Biochemist: The target is nuclear receptor 2C2-associated protein-like, from Eumetazoa, or possibly one domain of it: MSAASESKDEDLVAKLGSDLKIRVSSVLNKNVKQYGKKFMFDGKEDTCWNSDQGQQQVIGFQSSCPVLINEIQIQFQGGFAGKECELEMQSEDGKVTTFNFYPEDINQMQIFPVPSTVLTSSFKLNFNTSTDFFGRIIIYQLKLFGKTL

The starting minibinder is: EGEEFDEEELEEFRQLIQEIIRLKVEFPGIDEEEFLYKVAKYIEWFLRQIRRLRRERRENRRGGRRDREDEEEQ

Co-folded model of the target and the binder:
């Protein structure tokens, strides 16, 4: 009998830990101690990643194993939300697949189902435009649900 | 509380004021309703940061240990 039980979708950042490398494009005034990337994943509702000004802010991810991403859950600060956003996934053969999503400018957690057909070890969230006039992005919580292989 | 701001809180306040001024300077034709909406969002952000800083100060008084800083990635 195969050991393949039915996988439930899991919080990929929590499951992978140090096997998932995460980078952000910028941090306000380079103040990583207060506004760095880790504050999107610490389970505290009042800590955040706060980008610096500039368009096209990015969160990059590199995983040691392939994943399937089924859902994005993201909580912005209203006034600093991604407006035209993409999940960009690179497959093993180098082909890039993009899922576009368009958050509302609100403080509540928002949920975006992702068609889960791409195995990827290298993916990123592109915030191509922001509801902030100067391009800043503020994210209190980010969760990526899916499966590992 | 209505207590005076410490240095970290004053820095957040300065950034709030600078951002509001910059919005008006760089977008002088901004619609009044849109401007007030954005100012309200900046203030909302600021108040959340003041509450966070005060919470962390209470927790640090208890623990007394400085966390290791994350390394900056390029």
């Amino acid at each position: 009998m195969s050991a393949a039980s039915e996988s439930k979708d899991e919080d990929l950042v929590a499951k992978l830990g140090s096997d998932l490398k995460i980078r952000v494009s910028s941090v306000l005034n380079k103040n990583v101690k207060q506004y760095g990337k880790k504050f999107m994943f610490d389970g505290k509702e009042d800590t955040c990643w706060n980008s610096d000004q500039g368009q096209q802010q990015v969160i990059g991810f590199q995983s040691s194993c392939p994943v399937l991403i089924n859902e994005i859950q993201i909580q912005f600060q209203g006034g600093f939300a991604g407006k035209e956003c993409e999940l960009e996934m690179q497959s093993e053969d180098g082909k890039v697949t993009t899922f576009n999503f368009y958050p509302e400018d609100i403080n509540q957690m928002q949920i975006f189902p992702v068609p889960s057909t791409v195995l990827t070890s290298s993916f990123k969230l592109n915030f191509n435009t922001s509801t902030d006039f100067f391009g800043r992005i503020i994210i209190y919580q980010l969760k990526l649900f899916g499966k590992t292989l | 509380e209505g207590e005076e701001f410490d240095e970290e809180e004053l820095e957040e306040f300065r950034q709030l004021i600078q951002e509001i001024i910059r919005l008006k300077v760089e977008f002088p034709g901004i619609d009044e309703e849109e401007f007030l909406y954005k100012v309200a969002k900046y203030i909302e952000w600021f108040l959340r940061q003041i509450r966070r800083l005060r919470r962390e100060r209470r927790e640090n008084r208890r623990g007394g240990r400085r966390d290791r800083e994350d390394e900056e990635e390029q």

Structural biologist: All the structures and binding effects we discuss are computed predictions rather than measurements.

Biochemist: The first candidate changes the binder from E to L at position 8, in helix 1, where the glutamate hydrogen-bonds to target Q34. What happens?

Structural biologist: Predicted affinity is about the same, so the starting design remains the parent sequence, the one we build on. The leucine makes no lasting contact, which suggests that hydrogen bond is dispensable.

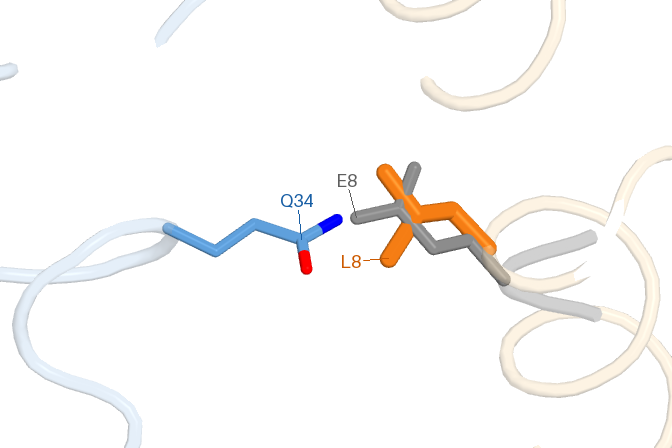
E to L at position 8 beside target Q34, with the old side chain gray, the new one orange and the target blue. Dashes in these pictures mark polar contacts in a single prediction; the text follows the consensus of the predictions, so the two can differ.

Biochemist: What about E to M at position 69 and D to V at position 70? Late in helix 2, these acids only graze target K33 and K38, respectively.

Structural biologist: The prediction hardly moves, and neither mutation is kept. Neither hydrophobic replacement settles against the target, so this stretch probably contributes little.

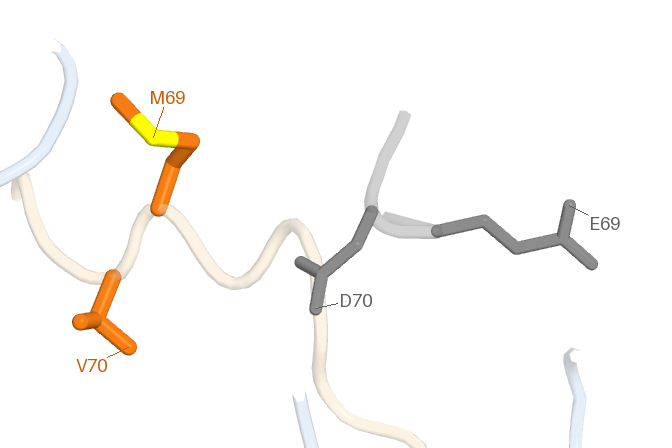
E to M at position 69 and D to V at position 70, with the old binder overlaid on the new pose.

Biochemist: Also in helix 2, take L to P at position 53 with E to R at position 72. The leucine brushes target Q34, and the glutamate has no stable partner.

Structural biologist: That candidate is predicted to bind much worse and is dropped. P53 has no lasting contact, and R72 only skims target I22 and K37. Proline lacks the backbone hydrogen a helix needs, so it may disturb the neighboring binder R52, though the mutations aren't separated.

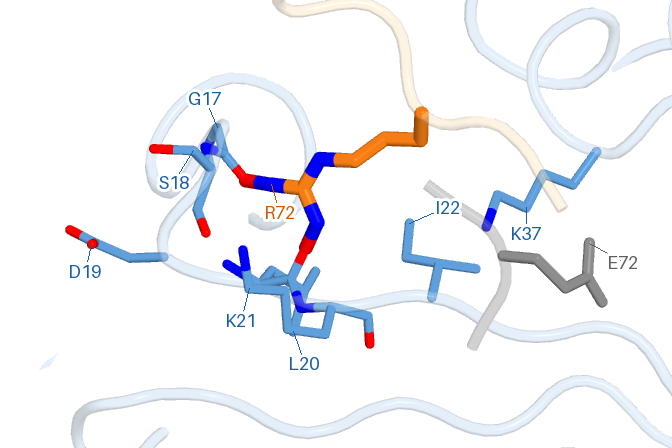
E to R at position 72 near target I22 and K37, with the old binder overlaid on the new pose.

Biochemist: Next is R to E at position 22 with R to Q at position 52. In helix 1, R22 hydrogen-bonds to target Q53 and rests against F134. R52 hydrogen-bonds to the backbone of target Q34 and lies against D46 and T47.

Structural biologist: Predicted affinity is far lower, so the parent sequence stands. E22 keeps the same partners, but Q52 retains only target D46. Losing arginine's reach and positive charge beside that acid is a plausible cause, although the charge reversal at position 22 could also matter.

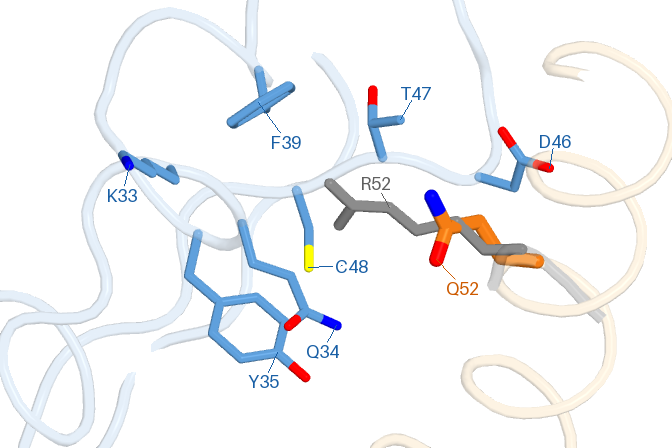
R to Q at position 52, with target Q34, D46 and T47.

Biochemist: Suppose that arginine instead goes R to I at position 52, alongside F to Y at position 27. F27, in the binder's connecting loop, touches target F133 and F134.

Structural biologist: The modelled interface deteriorates, and both are discarded. Y27 touches only target F133, and I52 only D46. Isoleucine's side chain cannot hydrogen-bond and tyrosine adds polarity beside a hydrophobic patch, so either could be responsible.

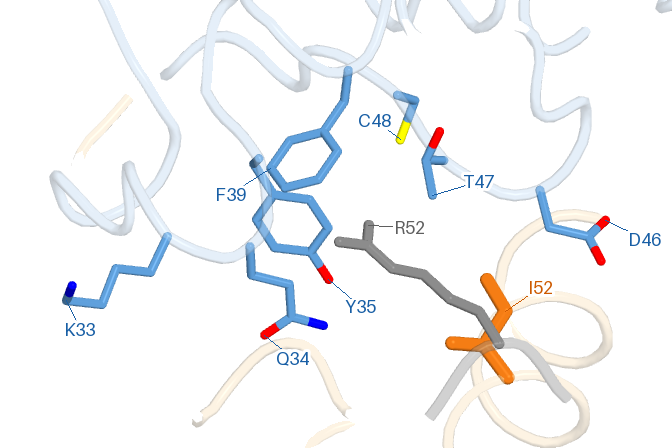
R to I at position 52, with target Q34, D46 and T47.

Biochemist: How about E to R at position 34 and K to Y at position 38? Both helix 2 residues lean on target F133, and the lysine hydrogen-bonds to the backbone of target T131.

Structural biologist: This candidate comes out far behind in the prediction and isn't kept. R34 loses hold of the target, while Y38 preserves the lysine's contacts. The lost packing or the altered charges may be to blame, but the contacts don't explain so large a drop.

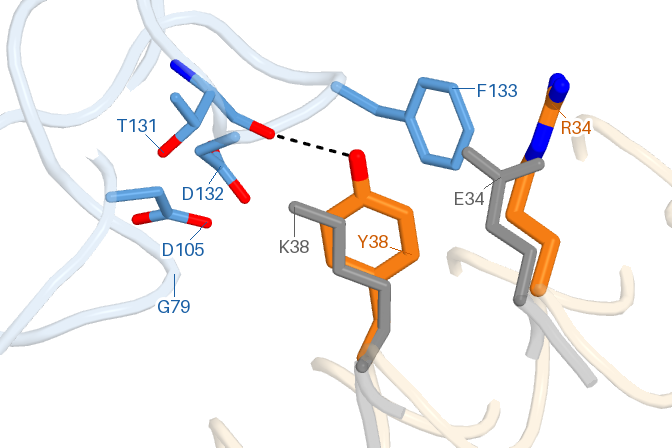
E to R at position 34 and K to Y at position 38, with target T131, D132 and F133.

Biochemist: And Q to E at position 74? The binder's terminal residue just brushes target R23.

Structural biologist: Expected affinity is essentially unchanged, and the parent sequence stays. The glutamate finds no steady partner, as might be expected of a loose chain end.

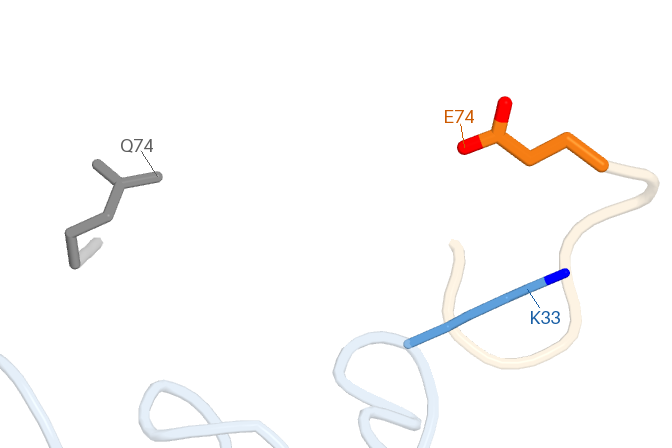
Q to E at position 74 with target K33, the old binder overlaid on the new pose.

Biochemist: Now E to L at position 8 returns, with R to Q at position 22. The glutamate bonds to target Q34, and the arginine contacts target Q53 and F134.

Structural biologist: The pair is predicted to bind better and becomes the parent sequence. L8 has no stable contact, Q22 keeps the arginine's partners, and binder Q15 now touches target L28 and hydrogen-bonds to N29. Since L8 alone was neutral, Q22 probably makes the difference, perhaps by doing the same job with a shorter, uncharged side chain.

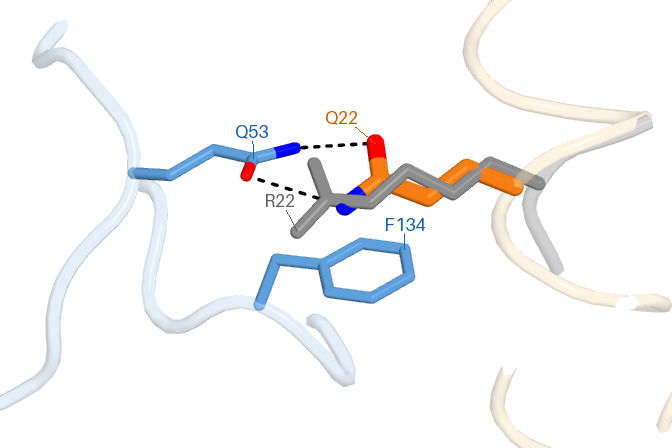
R to Q at position 22, with target Q53 and F134.

Biochemist: What does K to A at position 41 do? This helix 2 lysine lies across target G78 and G79.

Structural biologist: It is expected to reduce affinity, so the lysine stays. Alanine only grazes the target loop from Q77 to F80. Glycines leave the backbone accessible, and lysine's long chain probably covers it in a way a methyl group cannot.

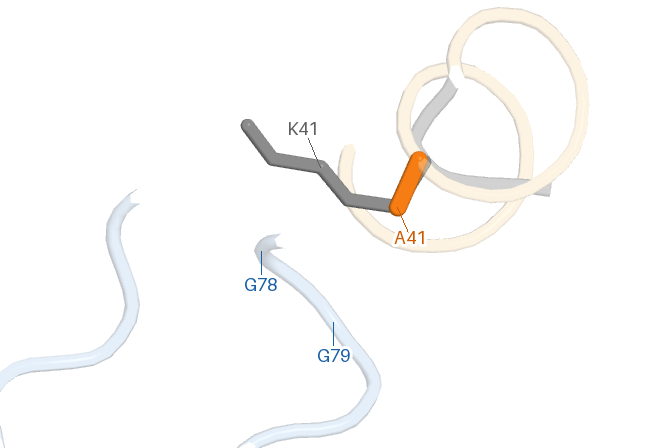
K to A at position 41, with target G78 and G79.

Biochemist: Then E to K at position 73, at the end of helix 2, where the glutamate touches target K38?

Structural biologist: The prediction comes out level, and the mutation is left behind. That contact disappears, apparently at little cost.

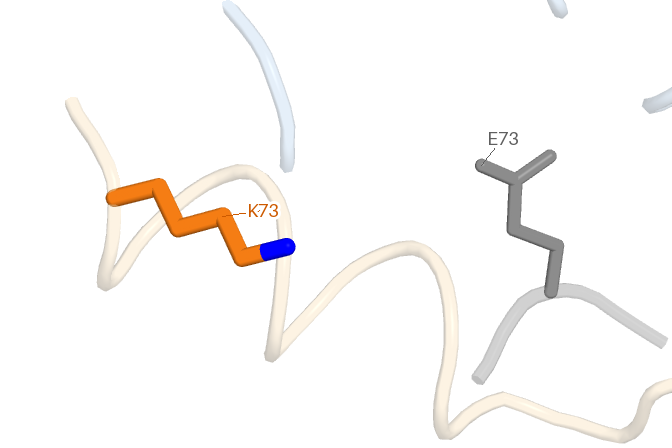
E to K at position 73, with the old binder overlaid on the new pose.

Biochemist: Consider Q to K at position 15 with E to Y at position 44, one in each helix. Q15 contacts target L28 and N29, and E44 currently hydrogen-bonds to target N107.

Structural biologist: The modelled interface deteriorates sharply, so neither is kept. K15 merely skims target N29 and Y35, and Y44 scarcely reaches target Q77. Both positions lose their hydrogen bonds, which likely matters, though I can't divide the blame.

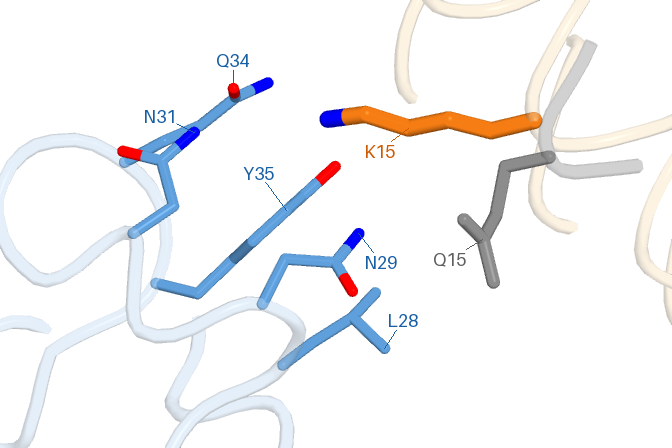
Q to K at position 15, with target L28, N29 and Y35.

Biochemist: What of I to V at position 30 with R to Y at position 52? The loop isoleucine touches target F133, and the arginine engages target Q34, D46 and T47.

Structural biologist: Predicted affinity is lower, and the parent sequence holds. V30 still meets F133, and Y52 lies against D46 and T47 without the backbone hydrogen bond to Q34. Glutamine and isoleucine lost that bond too, which points to a need for arginine, although each replacement came with another mutation.

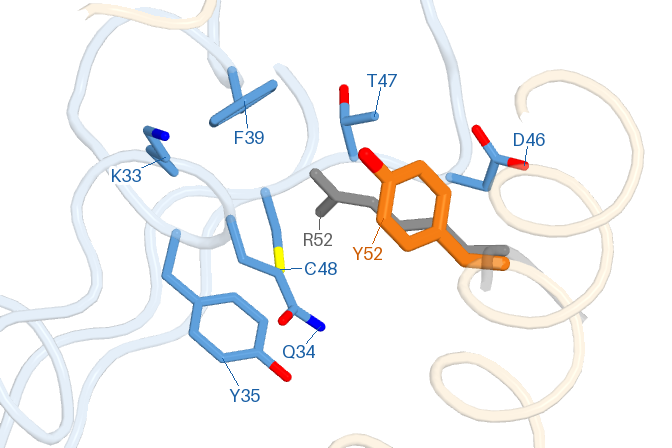
R to Y at position 52, with target Q34, D46 and T47.

Biochemist: In helix 1, take E to F at position 12 and L to M at position 23. E12 hydrogen-bonds to target Y35, and L23 sits against target F133 and F134.

Structural biologist: This candidate is predicted to bind worse and is set aside. M23 keeps the leucine's partners. F12 trades the hydrogen bond for packing against Y35, while binder W45 loses its own contact with that tyrosine. The rearrangement may be the cost, but methionine could also fit less well.

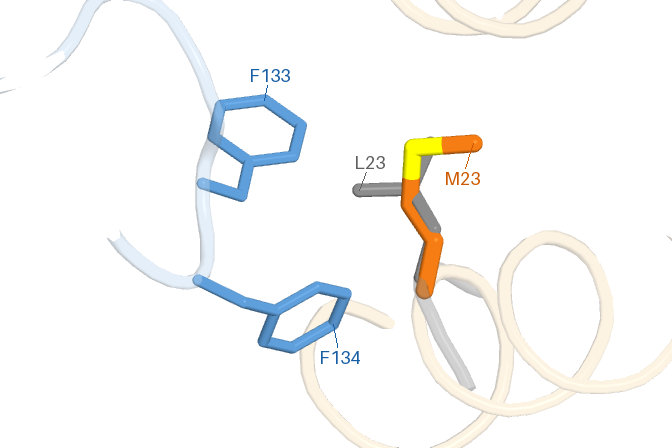
L to M at position 23, with target F133 and F134.

Biochemist: What about W to H at position 45? This helix 2 tryptophan nestles against target Y35, Q77 and I138.

Structural biologist: It comes out ahead in the prediction and joins the parent sequence. Histidine keeps target Q77 and I138 and hydrogen-bonds to Y140. Binder R48 now touches target D46, and binder Q49 bonds to that residue's backbone. A smaller ring may let the helix settle more snugly.

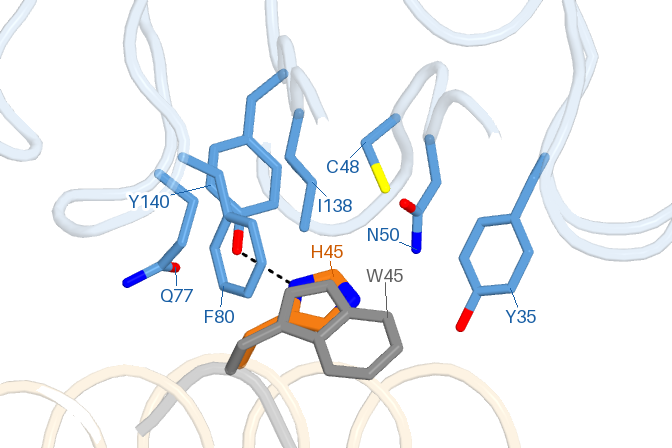
W to H at position 45, with target Y35, Q77, I138 and Y140.

Biochemist: Next, L to D at position 23 and E to D at position 26. These helix 1 residues now rest on target F133 and F134, respectively.

Structural biologist: Predicted affinity is far lower, and the pair is rejected. No reliable bound arrangement emerges, so I can't describe new contacts. Short, charged aspartates are probably poor cover for those aromatic rings.

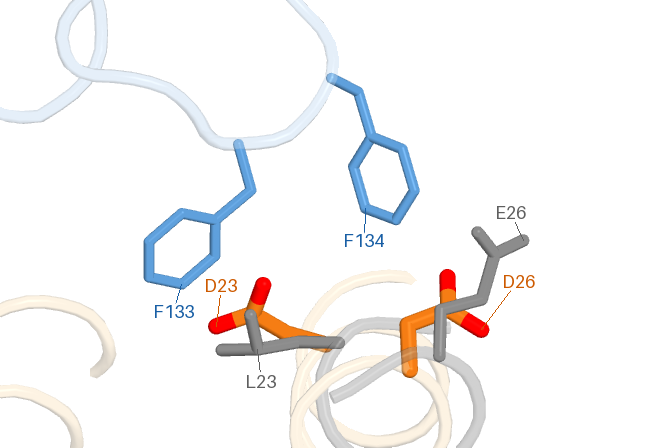
L to D at position 23 and E to D at position 26, with target F133 and F134.

Biochemist: And F to L at position 27 with E to P at position 72? F27 touches target F133 and F134, while E72 has no regular partner.

Structural biologist: The modelled interface is about as good as before, so the parent sequence stays. L27 reaches only F133, which seems sufficient here. P72 makes no lasting contact and is probably too near the chain's end to disturb the interface.

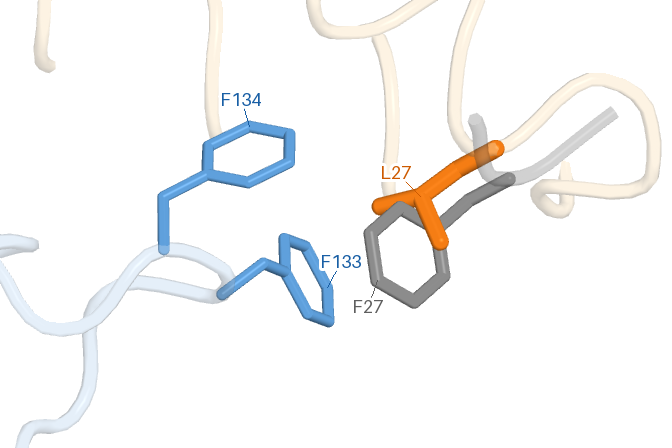
F to L at position 27, with target F133 and F134.

Biochemist: How does R to K at position 51 fare? That helix 2 arginine has no steady hold on the target.

Structural biologist: It ties in the prediction and isn't adopted. Lysine preserves the charge and only brushes target D46, so little seems to change.

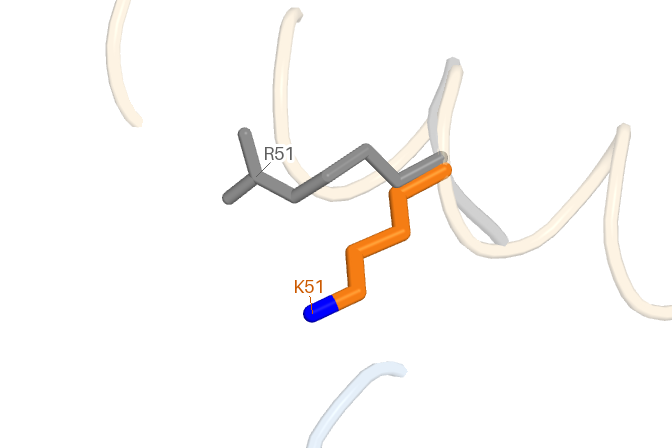
R to K at position 51 of the binder.

Biochemist: Now Y to I at position 42 with H to F at position 45, both in helix 2. The tyrosine touches target F80, and the histidine contacts target Q77, I138 and Y140.

Structural biologist: Together they are expected to enhance affinity, and both enter the parent sequence. I42 still meets F80, while F45 fits against target Y35, C48, Q77, I138 and Y140. Binder K38 shifts its hydrogen bond from the backbone of target T131 to that of G79, touches F80 and forms a salt bridge with D132. A compact nonpolar ring may suit the largely hydrophobic pocket, but neither mutation is tested alone.

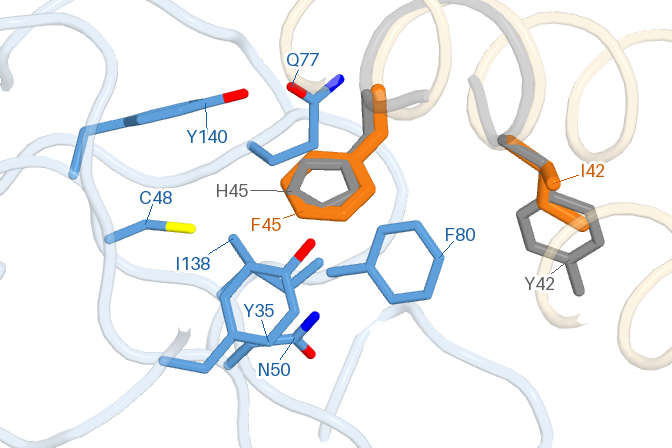
Y to I at position 42 and H to F at position 45, with target Y35, C48, F80, I138 and Y140.

Biochemist: What about R to Q at position 48? This helix 2 arginine now only grazes target Q77, N107 and Y140.

Structural biologist: Predicted affinity holds steady, and the arginine stays. Glutamine rests against Y140, but that contact apparently adds little.

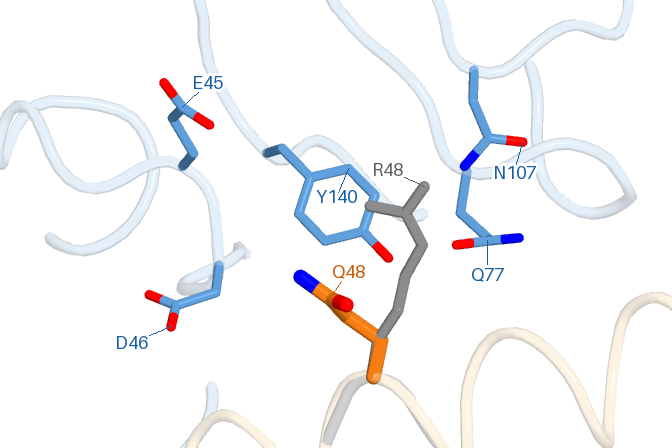
R to Q at position 48, with target Q77, N107 and Y140.

Biochemist: Which design is best overall?

Structural biologist: The one carrying E to L at position 8, R to Q at position 22, Y to I at position 42 and, by way of histidine, W to F at position 45. It is predicted to bind far better than the start, with a confidently modelled interface: EGEEFDELELEEFRQLIQEIIQLKVEFPGIDEEEFLYKVAKIIEFFLRQIRRLRRERRENRRGGRRDREDEEEQ

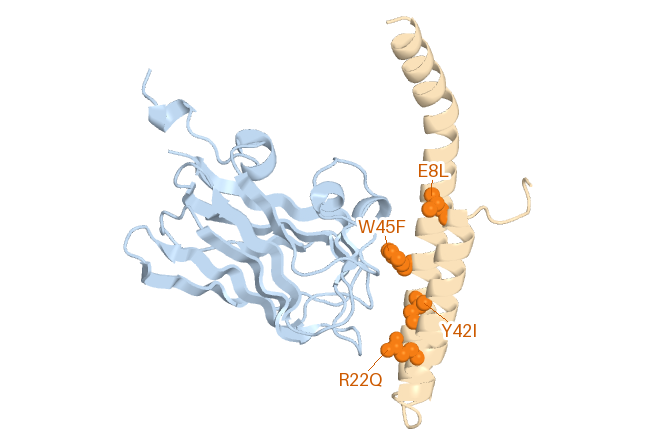
The final complex, with the target pale blue, the binder pale orange and side chains that differ from the start as orange spheres.

Biochemist: So what does this target want from a binder?

Structural biologist: The predictions favor hydrophobic cover for target F133 and F134, supplied by binder L23, F27 and I30 and flanked by E26 and E34, with leucine tolerated at position 27. They also favor a ring smaller than tryptophan at position 45, against target I138 and Y140. The best combination is F45 with I42, which touches target F80. Nearby, long lysines fit well: binder K41 covers target G78 and G79, and binder K38 pairs with target D132.

Around that core, the favored design keeps polar partners: binder E12 for target Y35, Q15 for N29, neutral Q22 for Q53 and E44 for Q77. Binder R52 spans target Q34, D46 and T47.

The predictions argue against trimming binder K41 to alanine. From paired mutations, and so less certainly, they also discourage aspartates at positions 23 and 26, proline at 53, arginine at 34 with tyrosine at 38, replacing R52, and giving up the hydrogen bonds at 12, 15 and 44. Mutations confined to the binder's tail, from position 69 onward, make little predicted difference.